The surface our binder covers is a mostly helical patch near the start of an ankyrin repeat protein from Leptospira kirschneri, together with a short stretch farther along the chain. The binder is an antibody Fv, with each chain numbered sequentially.

Here is the target: MHETNIENILEYPNLVRKLLQTGWYPNQILEWKKTKFNGRKKSIQTEEKTLLILAMENNLIPAETVRVLLKYGANPGLGVKRNSEGKEYMFYPLAAINLNGNNILKESKQKILIDWKK

And here is the starting binder: VH: EVQLVQSGAEVKKPGESLKISCKGSGYTFTDYQIGWVRQMPGKGLEWMGIILPELSVTRYSPSFQGQVTISADKSISTAYLQWSSLKASDTAMYYCARYGDIDDAFVMDIWGQGTMVTVSS VL: DIQMTQSPSTLSASVGDRVTITCRASQSVYDELAWYQQRPGKAPKLLIYKASSLHSGVPSRFSGSGSGTEFTLTISSLQPDDFATYYCQHDKVLRRVRTFGQGTKVEIK

Predicted complex (target, then binder):
Amino acid sequence: MHETNIENILEYPNLVRKLLQTGWYPNQILEWKKTKFNGRKKSIQTEEKTLLILAMENNLIPAETVRVLLKYGANPGLGVKRNSEGKEYMFYPLAAINLNGNNILKESKQKILIDWKK
Amino acid sequence: EVQLVQSGAEVKKPGESLKISCKGSGYTFTDYQIGWVRQMPGKGLEWMGIILPELSVTRYSPSFQGQVTISADKSISTAYLQWSSLKASDTAMYYCARYGDIDDAFVMDIWGQGTMVTVSS
Amino acid sequence: DIQMTQSPSTLSASVGDRVTITCRASQSVYDELAWYQQRPGKAPKLLIYKASSLHSGVPSRFSGSGSGTEFTLTISSLQPDDFATYYCQHDKVLRRVRTFGQGTKVEIK
């Protein structure tokens, strides 16, 4: 599934629900490709995200999508490896909220994730 | 009236292909998933798989993965079940059913009348 | 995958009898269980969803109970139209496959 299509799907909680009901895997790990230039050399780098990370970080995705993902088995403790300034670390859905610039939406998503019962 | 109407009975020989249909009417077809169920003569119900017609996303029971193809044409509100090469063991009644989302329950609330498929030499 | 086992496989009964059919799941399905009725020569139809909720148009003599791994369908006073085969099915989305029980045939005595 194309990355743009997945983010568009996540904007619609009811469509996400239908896909999960149909068998969509809630803990899939997706890859984003970036083109980077180092001087004149072109390279392609990949960045991993879970569906929850996407839903937490993107201001166009409503808080209800986070709730739907959790309801259908998305794991808030599932992280992905990231590299920043030569250091490797694990990046989790709760950390992704720091990239969200909308304070009301950020607080709604954060509350949903923190309050979720295992 | 909400209905699923299936194509008529089929009599086929082993090795032949077949595509049977399930047409929904009286509701917005793309809002609901369609499941397929096999019932061999004198036997119980077997879940075969499911399709979300809006995006043509499918999932199969392991017993049927690679044995059949489930598809849909949302422009004519129709789901399909097809075989590329029938076997005598495919002789059965085949039902389609709509998945309703009733009070957070995901259940087969509307059933087609069934399509009898007979495969014999 | 979650296996669904029904008992009895066949049951002989008379009009007016109280009939009880059980369904066991190999793992917990919480309340995500449905019951279907199939009359001879007819397509199945939904009777009960979420273990105990009657589908629209289903007579009140039908009831369901249970949760987790053990579920019961009860017909309080059997009617002529109730001679049929009954199937349970789990609808637990997380398991991806929605297995039917093997069926319970209710026959006239």

All the structures and effects we discuss come from computation, and none from experiment.

We begin with heavy-chain I50R/L55T and light-chain R98L. The isoleucine rests on target T22, the leucine on target L15 and L19, and the arginine hydrogen-bonds to the backbone of target Q21. With these changes, the binder's hold is predicted to loosen drastically. No reliable binding pose emerges. Two hydrophobic contacts and a hydrogen bond are disturbed at once, so we cannot blame any one change.

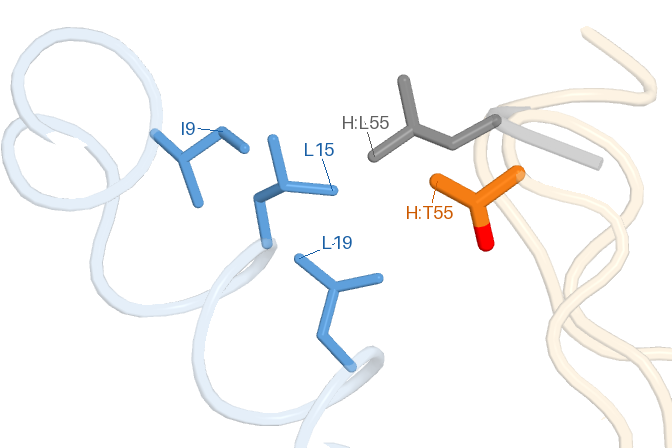
Heavy-chain L55T is shown beside target I9, L15 and L19, with the old side chain gray, the new one orange and the target's residues blue. In every panel, a dashed line is a polar contact in that particular model; the text follows the consensus of the predictions, so the two can differ.

From the starting design again, we take heavy-chain Q33L/F106V. The glutamine hydrogen-bonds to target T22 and the backbone of K18, while the phenylalanine lies against target Q21. For predicted binding, the pair is about inconsequential, and we leave it aside. Both new side chains touch target Q21, and the leucine also meets T22. Nonpolar contact may roughly repay the lost hydrogen bonds.

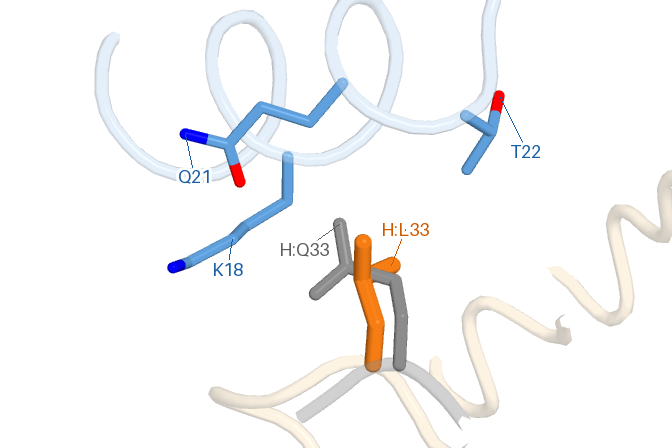
Heavy-chain Q33L is shown with target K18, Q21 and T22.

Now consider heavy-chain Q33L/D101E/F106V, the same pair plus a change to an aspartate that hydrogen-bonds to target Q21. This combination boosts predicted binding and becomes the best design so far. The glutamate keeps the hydrogen bond and forms salt bridges with target R17 and K18, while heavy-chain D31 and E54 give up theirs to K18. Only D101E separates this step from the previous one, so it earns the credit in this setting, probably because an extra methylene brings the carboxylate within better reach.

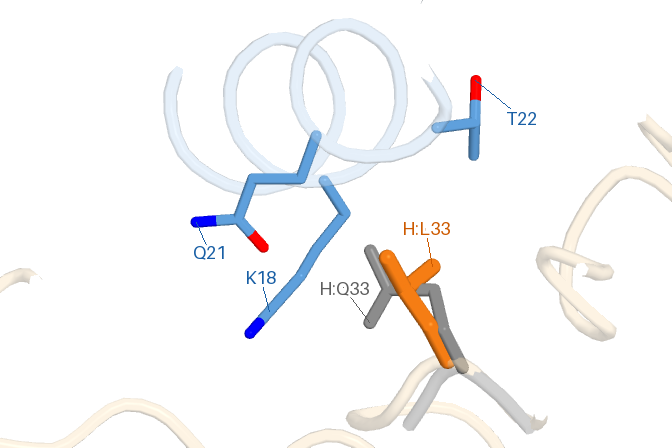
Heavy-chain Q33L is shown again among target K18, Q21 and T22.

On that design we try heavy-chain E54M/V57I/V106S, at positions touching target L15, L19 and Q21, respectively. In terms of predicted binding, this is a large setback. All three contacts persist, and the isoleucine even reaches target M1, so the contacts do not explain the loss.

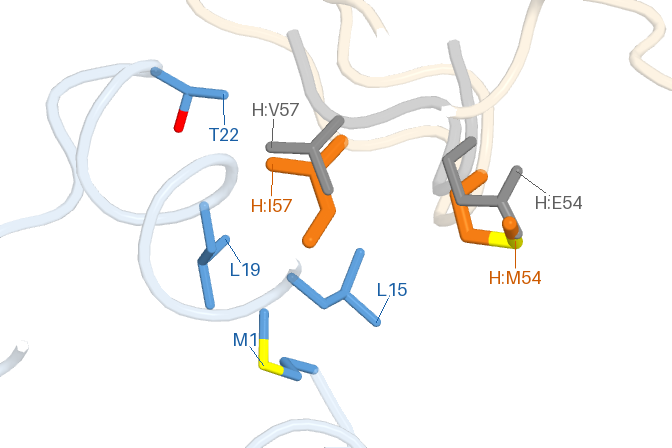
Heavy-chain V57I and E54M are shown with target M1, L15, L19 and T22.

Next come heavy-chain E101D and light-chain V93R/L94G. The glutamate engages target R17, K18 and Q21, the valine touches target Q21 and Y72, and the leucine touches Y72. The predicted affinity is compromised. The aspartate keeps both salt bridges but loses the hydrogen bond, the glycine makes no lasting contact, and the arginine, still against target Y72, brings positive charge near target K71. Repulsion and lost contacts could both contribute.

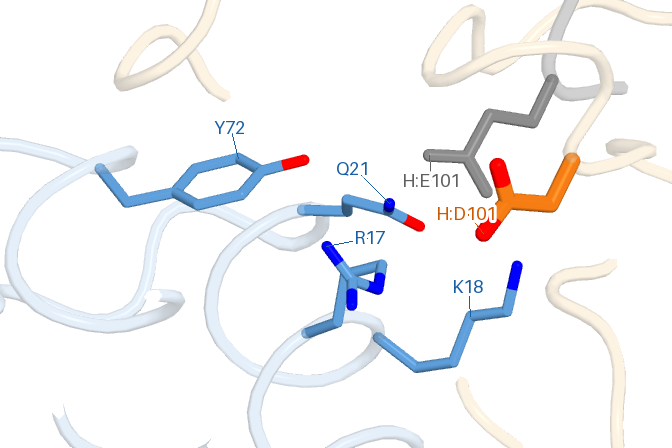
Heavy-chain E101D is shown with target R17, K18, Q21 and Y72.

Heavy-chain L33F/L55Q replaces two leucines, the first against target Q21 and T22, the second against target I9, L15 and L19. With both changes present, the modelled hold weakens sharply, and no dependable pose is found. The ring may crowd its site, or the amide may suit its hydrophobic neighbors poorly.

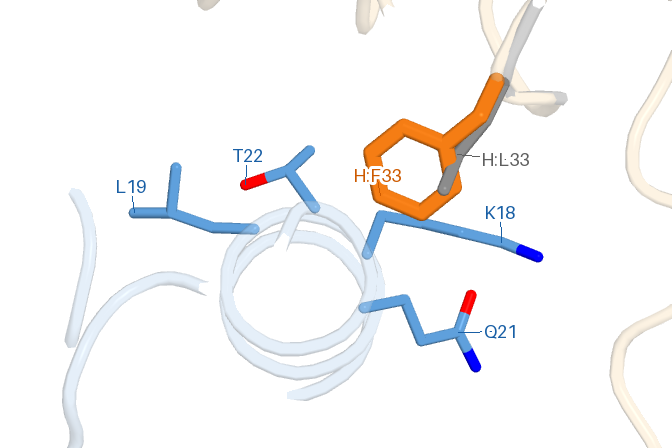
Heavy-chain L33F, laid onto the earlier design's pose, is shown with target K18, L19, Q21 and T22.

We turn to heavy-chain L33Q/E101D with light-chain R95P. The leucine meets target Q21 and T22, the glutamate bridges target R17 and K18, and the arginine has no regular partner. For predicted binding, the set is harmful. The glutamine hydrogen-bonds to target Q21, T22 and the K18 backbone, but the aspartate only grazes R17 and Q21, and the proline stays out of contact. That fits a preference for the longer acid, though this step does not isolate it.

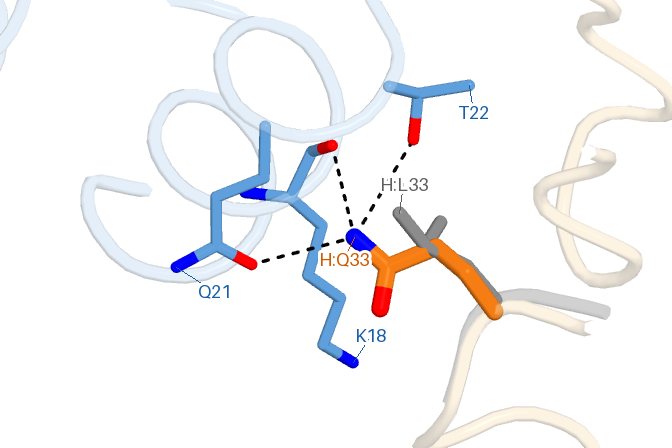
Heavy-chain L33Q is shown with target K18, Q21 and T22.

In heavy-chain D31N/L55Y, we change an aspartate that just brushes target K18 and the leucine against target I9, L15 and L19. The pair greatly reduces predicted binding, leaving no trustworthy pose. Threonine, glutamine and tyrosine at heavy-chain 55 have each accompanied such a collapse. The patch probably favors leucine's shape and nonpolar character, although other changes were always present.

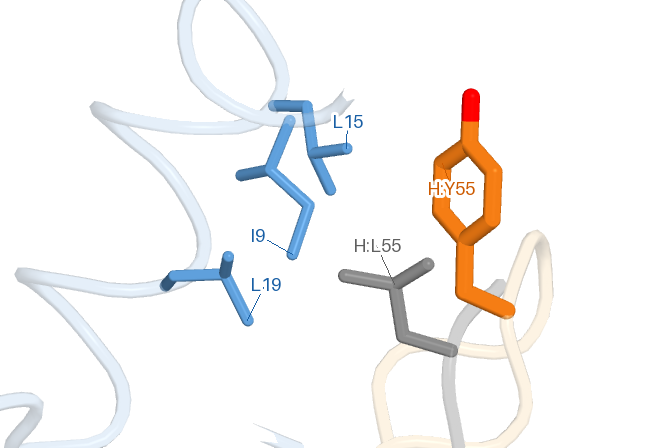
Heavy-chain L55Y is shown with target I9, L15 and L19.

Our next step is heavy-chain V57Y/D104E. The valine touches only target L19, and the aspartate forms a salt bridge with target K71. In predicted binding, this is an improvement over the best design so far, and we carry both changes forward. The glutamate retains the bridge, while the tyrosine spreads across target M1, L19, T22 and W24. A broad ring plausibly covers surface that valine leaves exposed.

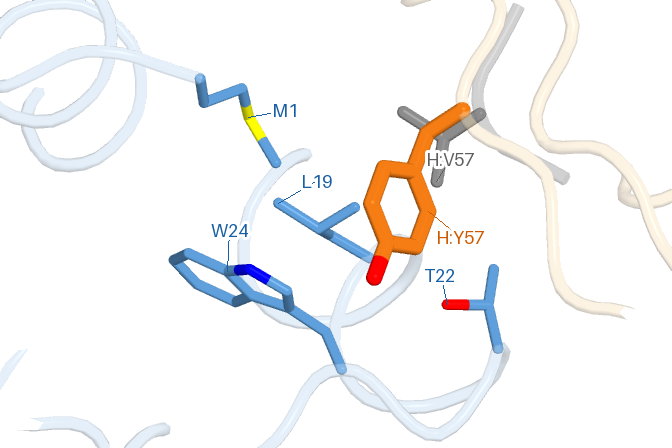
Heavy-chain V57Y is shown with target M1, L19, T22 and W24.

Heavy-chain A105S and light-chain R96P alter two residues with no persistent target contact in this design. The computed affinity is roughly conserved, and we keep neither. The serine finds no partner. The proline settles against target G23, but heavy-chain R59 loses G23 and a hydrogen bond to the target T22 backbone, so gains and losses may cancel.

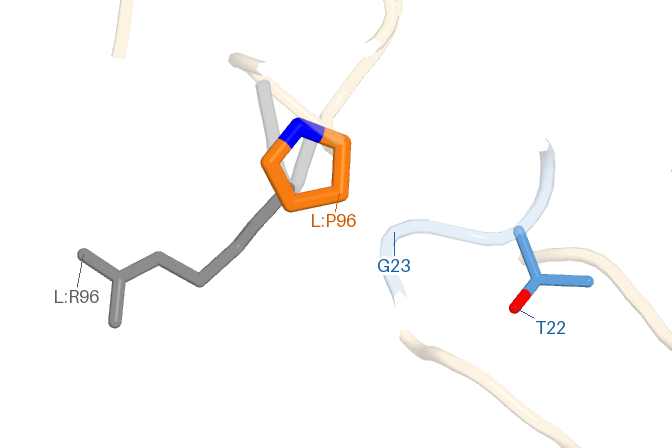
Light-chain R96P is shown with target T22 and G23.

Now take heavy-chain Y57V/A105S with light-chain R96P, repeating that pair while removing the ring from target M1, L19, T22 and W24. The binder's hold is expected to loosen. The valine reaches only target L19, and heavy-chain R59 loses its contacts with target T22 and G23. Since the other two changes were about neutral together, this comparison singles out the tyrosine, whose wider coverage likely matters.

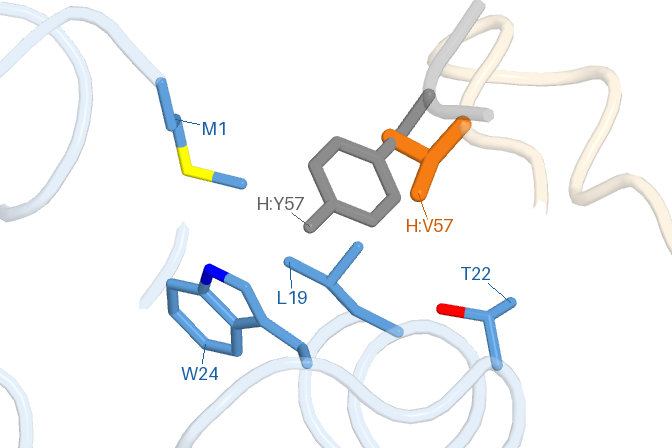
Heavy-chain Y57V is shown with target M1, L19, T22 and W24.

We then pair heavy-chain A105S with light-chain L94N. The alanine has no stable contact, and the leucine now only skims target Y72. For modelled binding, the changes make little difference and are not retained. The serine stays unengaged and the asparagine skims the same tyrosine, suggesting that little depends on either side chain here.

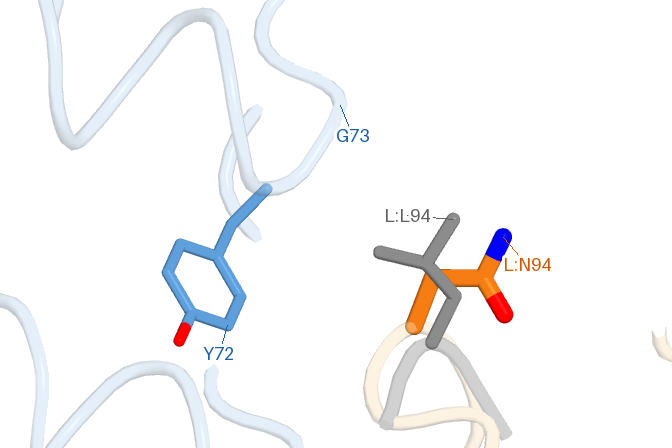
Light-chain L94N is shown with target Y72 and G73.

Light-chain K92L/L94N changes that same leucine near target Y72, plus a lysine with no lasting contact. This pair boosts predicted binding, and we adopt it. Neither new residue holds on to the target, although light-chain R98 gains a hydrogen bond to the target T22 backbone as heavy-chain R59 loses one. The previous step points toward K92L, perhaps through loop shape or reduced positive charge, but the contacts leave the cause unclear.

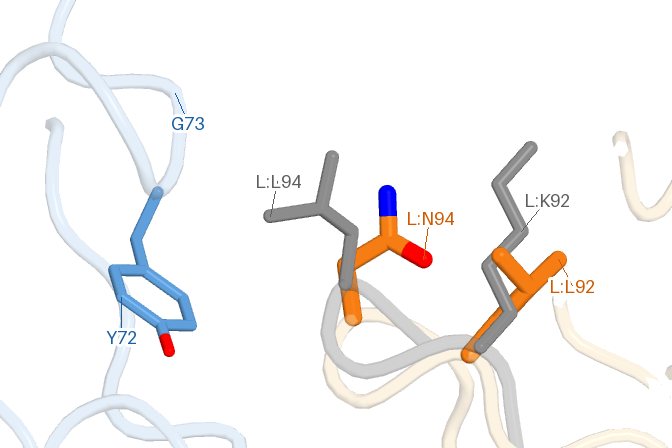
Light-chain L94N and K92L are shown with target Y72 and G73.

Heavy-chain D31K/R59F replaces the aspartate at the fringe of target K18 and an arginine resting on target T22. In predicted binding, this falls far behind the best design so far, with no credible pose. The lysine may be repelled by target K18, or the rigid ring may fit poorly where a flexible arginine lay.

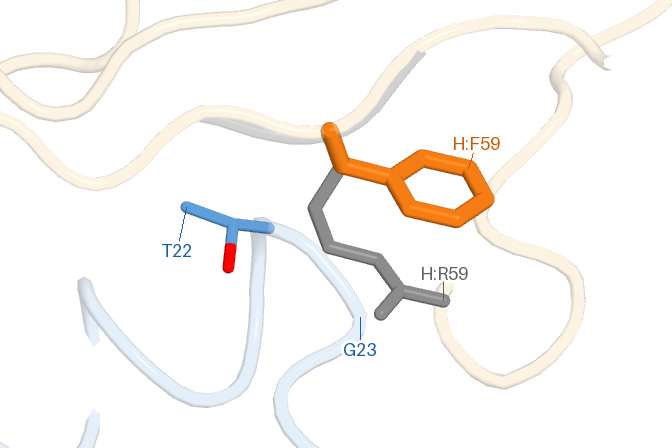
Heavy-chain R59F, laid onto the earlier design's pose, is shown with target T22 and G23.

The best design overall therefore carries heavy-chain Q33L/V57Y/D101E/D104E/F106V and light-chain K92L/L94N. It is predicted to bind far better than the start, with a confidently modelled interface.

Here is its sequence: VH: EVQLVQSGAEVKKPGESLKISCKGSGYTFTDYLIGWVRQMPGKGLEWMGIILPELSYTRYSPSFQGQVTISADKSISTAYLQWSSLKASDTAMYYCARYGEIDEAVVMDIWGQGTMVTVSS VL: DIQMTQSPSTLSASVGDRVTITCRASQSVYDELAWYQQRPGKAPKLLIYKASSLHSGVPSRFSGSGSGTEFTLTISSLQPDDFATYYCQHDLVNRRVRTFGQGTKVEIK

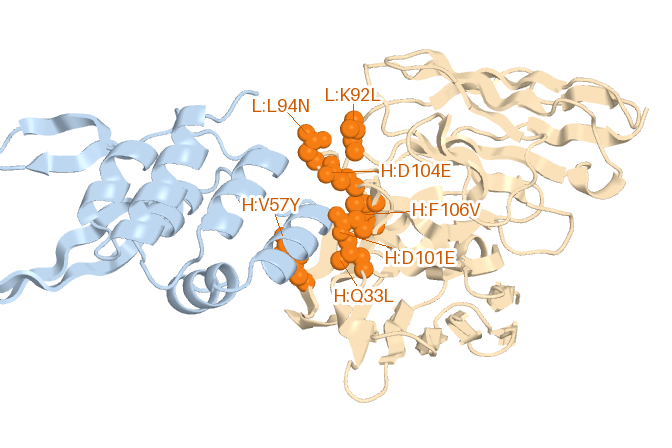
The final complex is shown with the target pale blue, the binder pale orange and the side chains that differ from the start as orange spheres.

So what does this target want? The predictions most clearly favor two heavy-chain features: a tyrosine at 57 covering target M1, L19, T22 and W24, and a glutamate at 101 reaching target R17, K18 and Q21. With less direct evidence, they favor keeping heavy-chain L55 on target I9, L15 and L19, and an acid at heavy-chain 104 facing target K71.

Around target Q21 and T22, the favored design places aliphatic side chains at heavy-chain 33, 50 and 106 and light-chain 93, while light-chain R98 hydrogen-bonds to the backbone. The predictions argue against shortening heavy-chain 57 or 101. More tentatively, since these changes never came alone, they disfavor polar or aromatic replacements at heavy-chain 55, rings at heavy-chain 33 or 59, and new positive charge beside target K18 or K71.